The target is a DUF4258 domain-containing protein from Rubrobacter taiwanensis.

Target sequence: MCYTMGMEIDFTIHAAQRMERRDVSEEVILDTILFPDQVEPHPERGVVHYLKAMRFREGRNIRAGRVLRVVVNEEAAPRRVVSLYPDRRVRV

Starting minibinder sequence: QRLAEEIRAELRGGMRAFARIEKDGRRRLVALNAADEEEVVRAAREVARENGLDWVTVIYRDKETGRLNRLRVPLPARQ

In silico complex, binder last:
């Protein structure tokens, strides 16, 4: 098997708009989904939240209170990123 | 948890890469499970062909830096 078209990840229009507004790249989304710091299943809504600490600099400081939360509808085919936002309540 | 595990399982034996497609108002990332760069490029071109695109962006993990980078992969004219 030399290559495979594997899993697809769709983005809702809302998620894409949030990515643009918040300057969040697909790379950051992929890192959050593939290597999360925390995973929160929400089966009653058919979604999973993937959380990862964001590294940003304000001068030399990295703000430990900033966590990116990526919300994925895992019941959709293909699975779909439905939202993303920084979540100040979660420290990782 | 299931999505990430499925993606990681598909990519364990090869290069970590995704084709980025934006068509008909839809944005998609398609995992490319390939053993090396040549296979990634071939897979990306197949994705472009199947979607009627002249090119796709590939997001891949650079083995030396560990960071995700982008590469534009054009679909060649018939040769």
């Amino acid at each position: 098997m030399c290559y495979t078209m594997g899993m697809e990840i769709d983005f809702t229009i809302h998620a894409a708009q949030r990515m643009e507004r918040r300057d969040v790249s697909e790379e950051v989304i992929l890192d959050t989904i593939l290597f999360p710091d925390q995973v929160e299943p929400h089966p009653e809504r058919g979604v999973v939240h993937y959380l990862k600490a964001m590294r940003f600099r304000e001068g030399r400081n990295i703000r430990a209170g900033r966590v990116l939360r990526v919300v994925v509808n895992e019941e959709a085919a293909p699975r779909r990123v439905v939202s993303l936002y920084p979540d100040r309540r979660v420290r990782v | 948890q299931r999505l990430a595990e499925e993606i990681r399982a598909e990519l364990r034996g090869g290069m970590r890469a995704f084709a980025r497609i934006e068509k008909d108002g839809r944005r998609r990332l398609v995992a490319l499970n390939a053993a090396d760069e040549e296979e990634v490029v071939r897979a990306a071109r197949e994705v472009a062909r199947e979607n009627g695109l002249d090119w796709v962006t590939v997001i891949y993990r650079d083995k030396e830096t560990g960071r995700l980078n982008r590469l534009r992969v054009p679909l060649p004219a018939r040769q």

All structures and outcomes below are computed predictions that have not been verified by measurement.

What does the binder mutation R27A do to the starting design?

Prediction: It is predicted to weaken binding greatly, so the starting design remains the incumbent, or best so far. R27, on binder strand 2, pairs its backbone with target F11, rests against that residue and forms a salt bridge with target E26. With alanine, the binder cannot be placed reliably, suggesting that the long, positive side chain is an anchor.

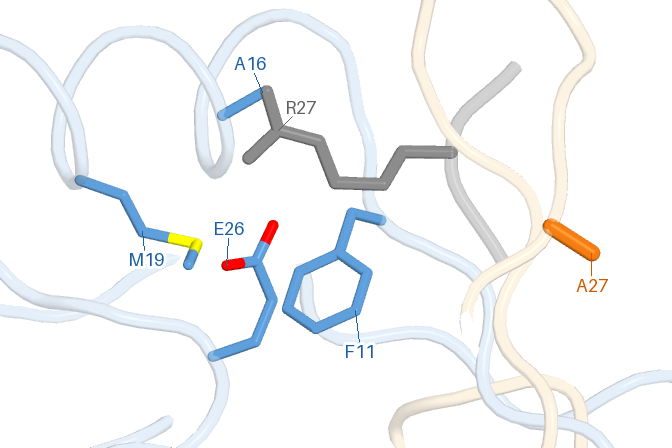
R27A is overlaid on the incumbent's pose near target F11, A16, M19 and E26, with the old side chain gray, the new orange and target residues blue. These views use one predicted model apiece and draw its polar contacts as dashes; the text counts only contacts that most of the models share.

How does R20K, on strand 1, compare?

Prediction: Expected binding is essentially unchanged, and the incumbent stays. Lysine keeps both the packing and the salt bridge with target E26, so either positive residue appears to serve.

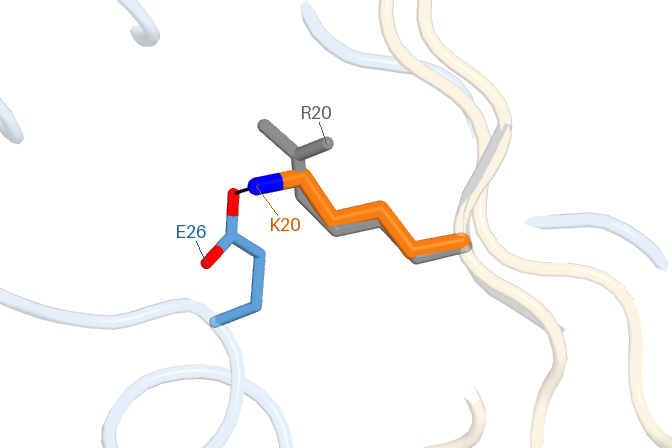
R20K is shown beside target E26.

What follows from L32H, in a binder loop?

Prediction: This design is less likely to bind, by the model, and is dropped. L32 only grazes target T4, yet histidine leaves the binding arrangement uncertain. That marginal contact does not explain the loss.

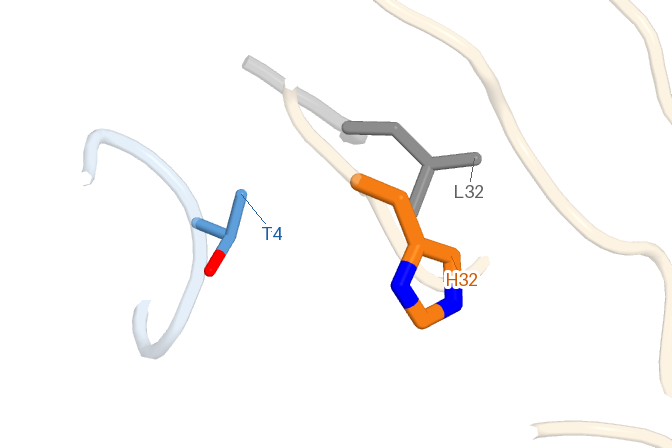
L32H is shown near target T4.

How does L29V, on strand 2, fare?

Prediction: It is computed to be highly unfavorable, so leucine stays. L29 pairs its backbone with target I9 and nestles against target F11, E26 and L30. No dependable complex emerges with valine, which may be too short to fill this largely hydrophobic patch.

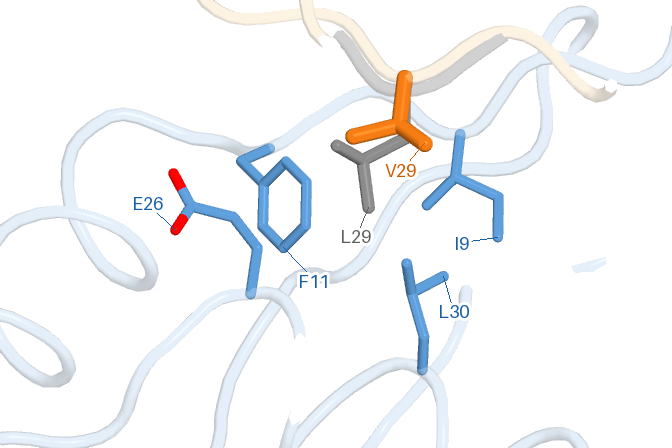
L29V appears with target I9, F11, E26 and L30.

What is the effect of I7L, in helix 1?

Prediction: The design is expected to be a much stronger binder and becomes the incumbent. Leucine keeps isoleucine's contacts with target M7, I9 and L34 and also reaches target I33, while binder Q1 gains a backbone hydrogen bond to target R79. The two side chains are equal in size, so leucine's branching probably fits this nonpolar surface better.

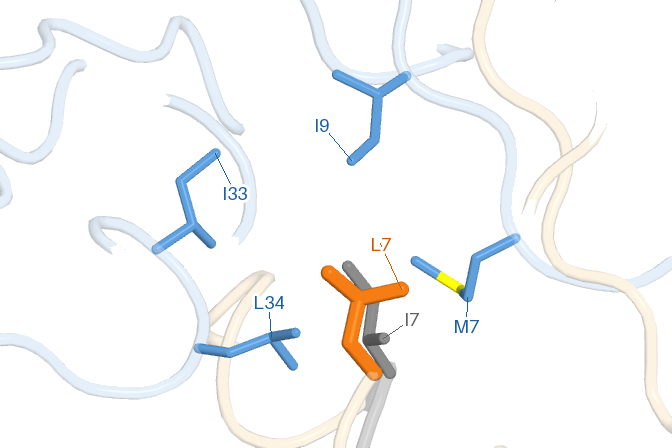
I7L is shown among target M7, I9, I33 and L34.

With L7 in place, what does N69V do on strand 4?

Prediction: The mutation is predicted to weaken binding and is discarded. Asparagine brushes target E27, whereas valine makes no lasting contact. Binder A31 gains packing with target M7, but binder L3 loses a backbone hydrogen bond to target E74. The local contacts offer no clear cause.

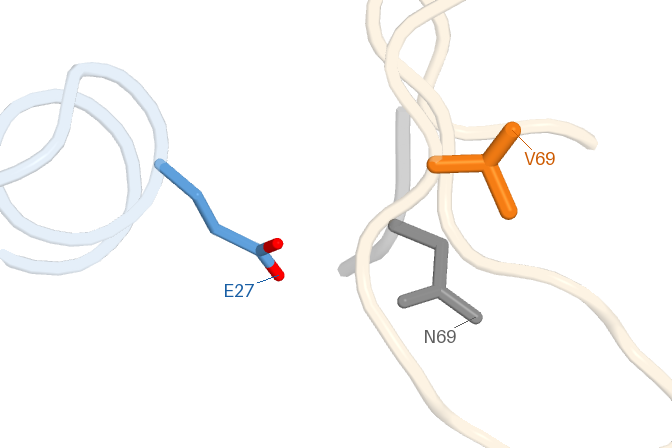
N69V is shown near target E27.

How does the pair E10R/L68F compare?

Prediction: It is computed to be favorable, and both mutations join the incumbent. In helix 1, position 10 shifts its contact from target G6 to M7. On strand 4, leucine meets only target E27, while phenylalanine also covers target L30, D31, L34 and F35. Broader hydrophobic burial plausibly helps, though neither mutation is tested alone.

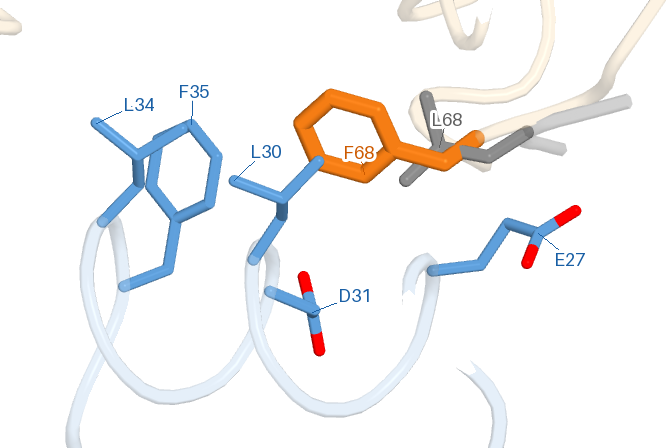
L68F appears with target E27, L30, D31, L34 and F35.

What happens with R28K/L29F, both on strand 2?

Prediction: A weaker binder is expected, and the incumbent holds. K28 preserves the salt bridge to target E8, and F29 retains leucine's partners. However, binder I59 loses contact with target E26, and binder F68 with target L30. The new ring may crowd its neighbors, but its effect cannot be separated from lysine's.

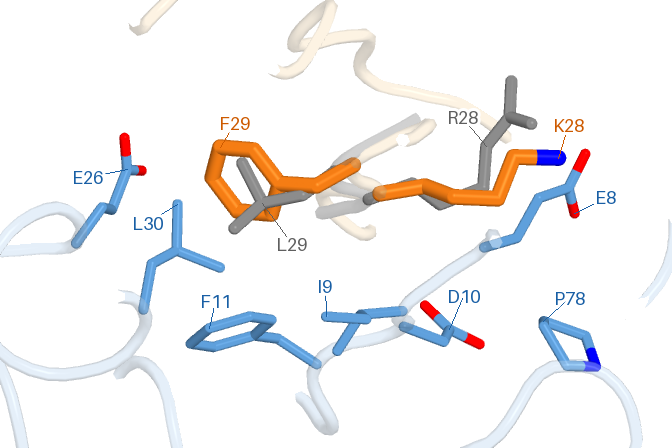
R28K/L29F is shown with target E8, I9, D10, F11, E26, L30 and P78.

What does R27V do to the incumbent?

Prediction: By the model, the design is far less likely to bind, and it is set aside. Arginine's contacts with target F11 and E26 give way to an unresolved binding mode. Valine generally suits strands, so the likelier problem is lost reach and charge.

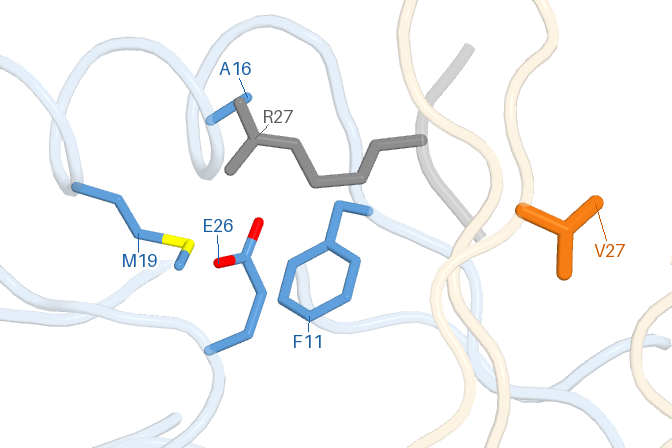
R27V is overlaid on the incumbent's pose near target F11, A16, M19 and E26.

How does E50D, in helix 2, fare?

Prediction: It is computed to be roughly neutral and is not adopted. Glutamate skims target C2 and Y3. Aspartate hydrogen-bonds to that tyrosine, which binder E46 now also contacts. The new bond may merely replace one with water.

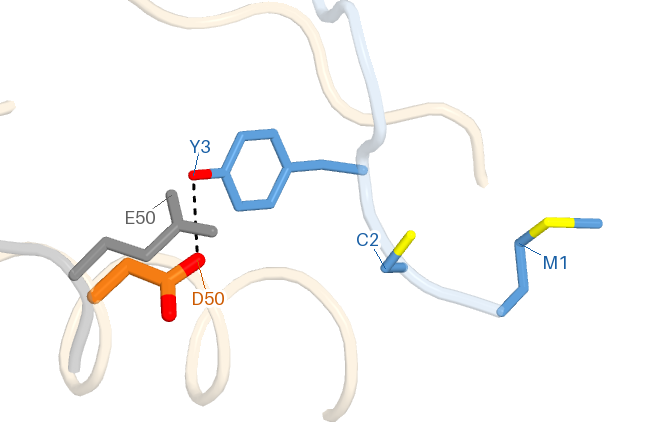
E50D appears with target M1, C2 and Y3.

What comes of R27M/E50R?

Prediction: The pair is predicted to weaken binding severely, and neither mutation is kept. No trustworthy placement is found for the binder. Methionine is long but cannot replace the salt bridge to target E26, which would fit the other results at position 27. The charge reversal near target C2 and Y3 could also contribute.

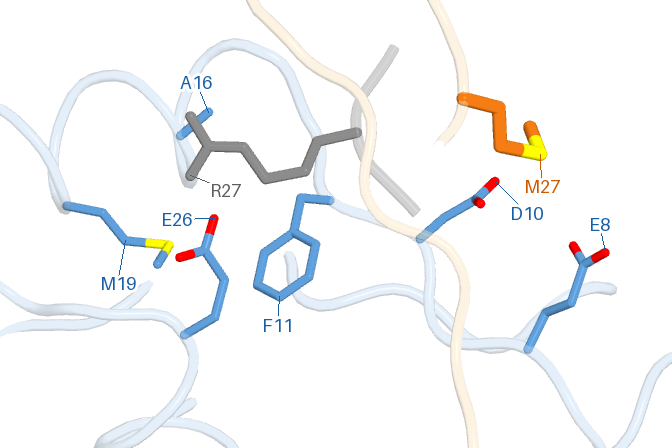
R27M is overlaid on the incumbent's pose near target E8, D10, F11, A16, M19 and E26.

What is the effect of G25H, in the loop before strand 2?

Prediction: It is predicted to strengthen binding and enters the incumbent. Histidine, like glycine, hardly reaches target I13, so direct contact does not explain the gain. Farther along, binder V30 now meets target T4, and binder A31 adds packing and backbone pairing with target M5. Replacing a flexible glycine may help position the strand.

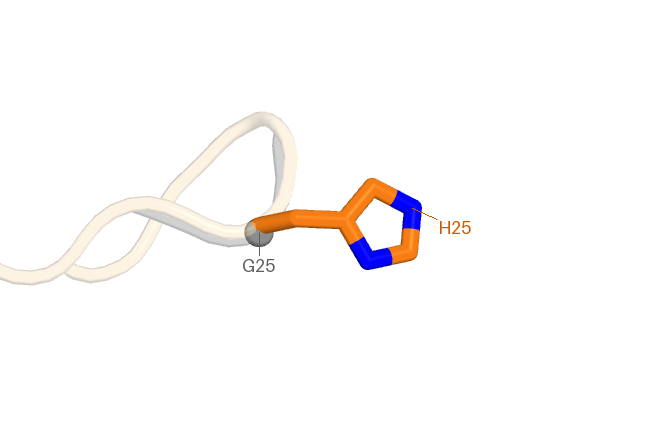
G25H is shown with no target residue close enough to draw.

How does R27A fare in this updated background?

Prediction: The design is expected to be a weaker binder, so arginine stays. Alanine still touches target F11 but loses the backbone hydrogen bond to it and the salt bridge to target E26. The penalty is smaller than in the starting design, perhaps because the accumulated mutations hold the complex together.

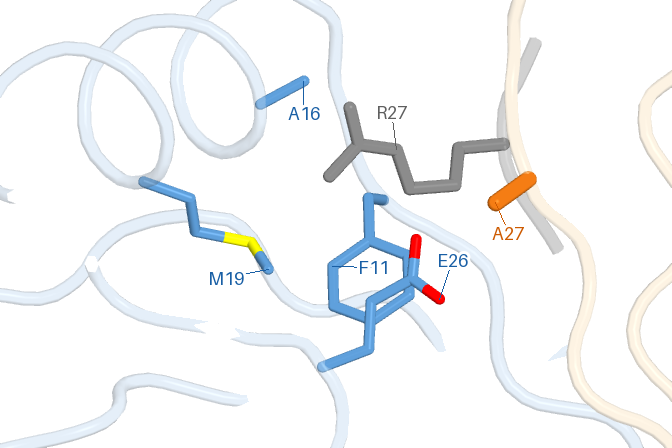
R27A appears with target F11, A16, M19 and E26.

What does A4M/F68W do?

Prediction: This combination is computed to be unfavorable and is dropped. W68 keeps phenylalanine's contacts and adds a hydrogen bond to target D31. In helix 1, however, A4 sits against target I33 and Y50, while methionine finds no stable partner, and binder Q1, R2 and L3 all lose contacts. The larger side chain may displace the start of the helix, though tryptophan could share the blame.

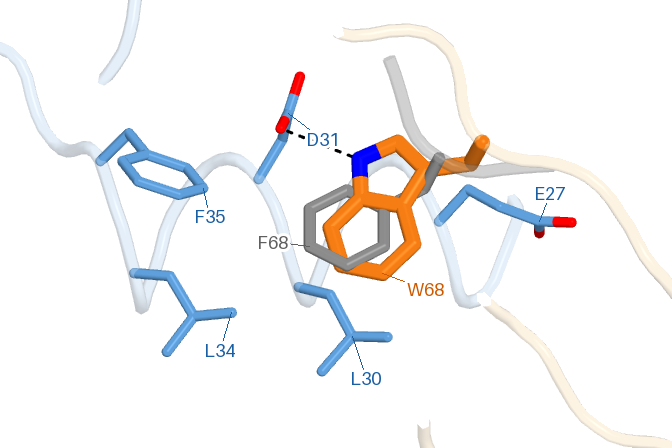
F68W is shown with target E27, L30, D31, L34 and F35.

How does V30H, on strand 2, compare?

Prediction: The design is about as likely to bind, by the model, and valine is retained. Valine lies against target T4 and E8, whereas histidine leaves the threonine and hydrogen-bonds to the glutamate. Gains and losses seem to cancel.

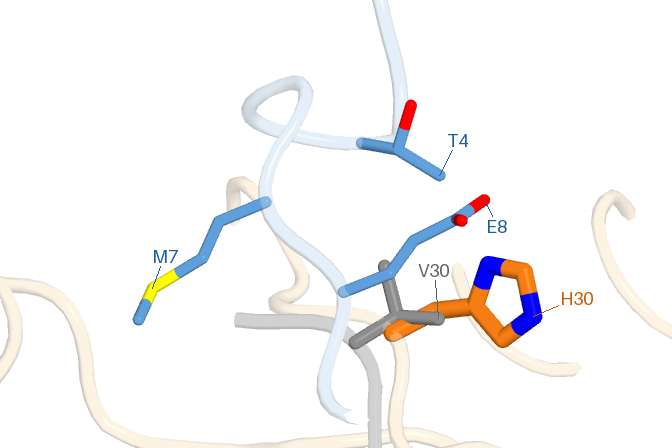
V30H appears with target T4, M7 and E8.

What follows from R20N/F68L?

Prediction: A much weaker binder is expected, leaving the incumbent in place. N20 loses the salt bridge to target E26, which now has the like-charged binder E22 nearby. L68 keeps target E27 and D31 but loses the hydrophobic L30 and L34. Both poorer charge pairing and reduced burial may matter.

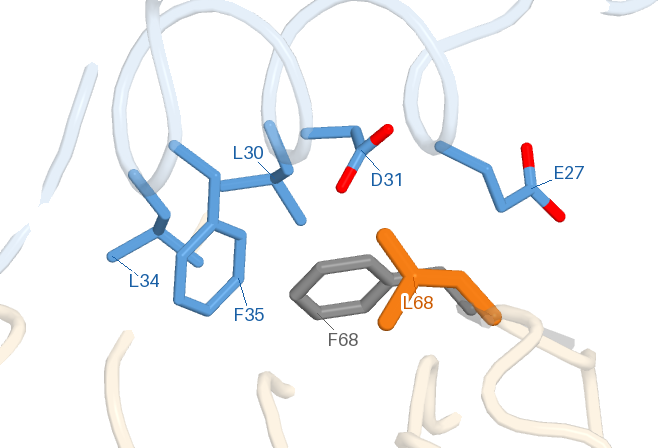
F68L is shown with target E27, L30, D31, L34 and F35.

What happens with L3M/R10L, both in helix 1?

Prediction: Together they are predicted to weaken binding and are not kept. M3 retains leucine's packing and adds target V72, but loses the backbone hydrogen bond to target E74. L10 touches target M5 and M7 but cannot donate arginine's hydrogen bond to the target M5 backbone. Extra nonpolar contact apparently fails to offset the lost bonds, though each mutation's share is unknown.

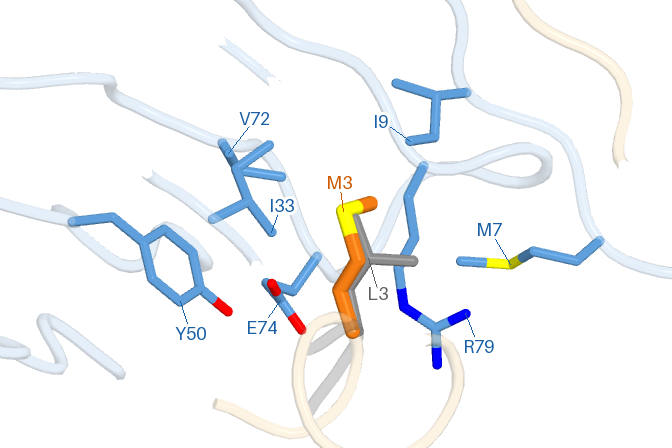
L3M appears with target M7, I9, I33, Y50, V72, E74 and R79.

The best design overall carries I7L/E10R/G25H/L68F and is expected to be a much stronger binder than the starting design.

Final sequence: QRLAEELRARLRGGMRAFARIEKDHRRRLVALNAADEEEVVRAAREVARENGLDWVTVIYRDKETGRFNRLRVPLPARQ

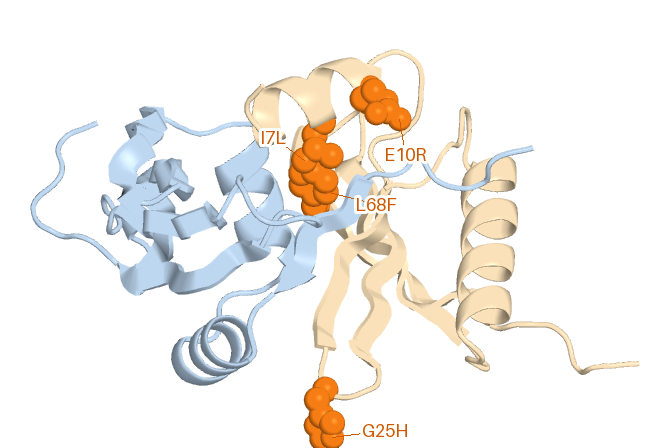
The final complex shows the target in pale blue, the binder in pale orange and the mutated side chains as orange spheres.

For this target, the predictions favor a binder strand that pairs its backbone with target F11, I9, M7 and M5 through binder positions 27, 29 and 31. Arginine is preferred at 27, leucine at 29, and histidine over glycine at 25. Positive side chains suit target E26, including binder R27, R70 and either arginine or lysine at 20.

They also favor close-fitting hydrophobic cover for target M7, I9, L30, I33 and L34. Binder L7 has the clearest support, while L3, A4 and F68, like the hydrogen-bonding R10, are supported only by paired mutations. The predictions argue against neutral replacements at binder position 27, valine at 29 or 69, and histidine at 32, and more tentatively against extra bulk at 4 or 29 and loss of charge at 20.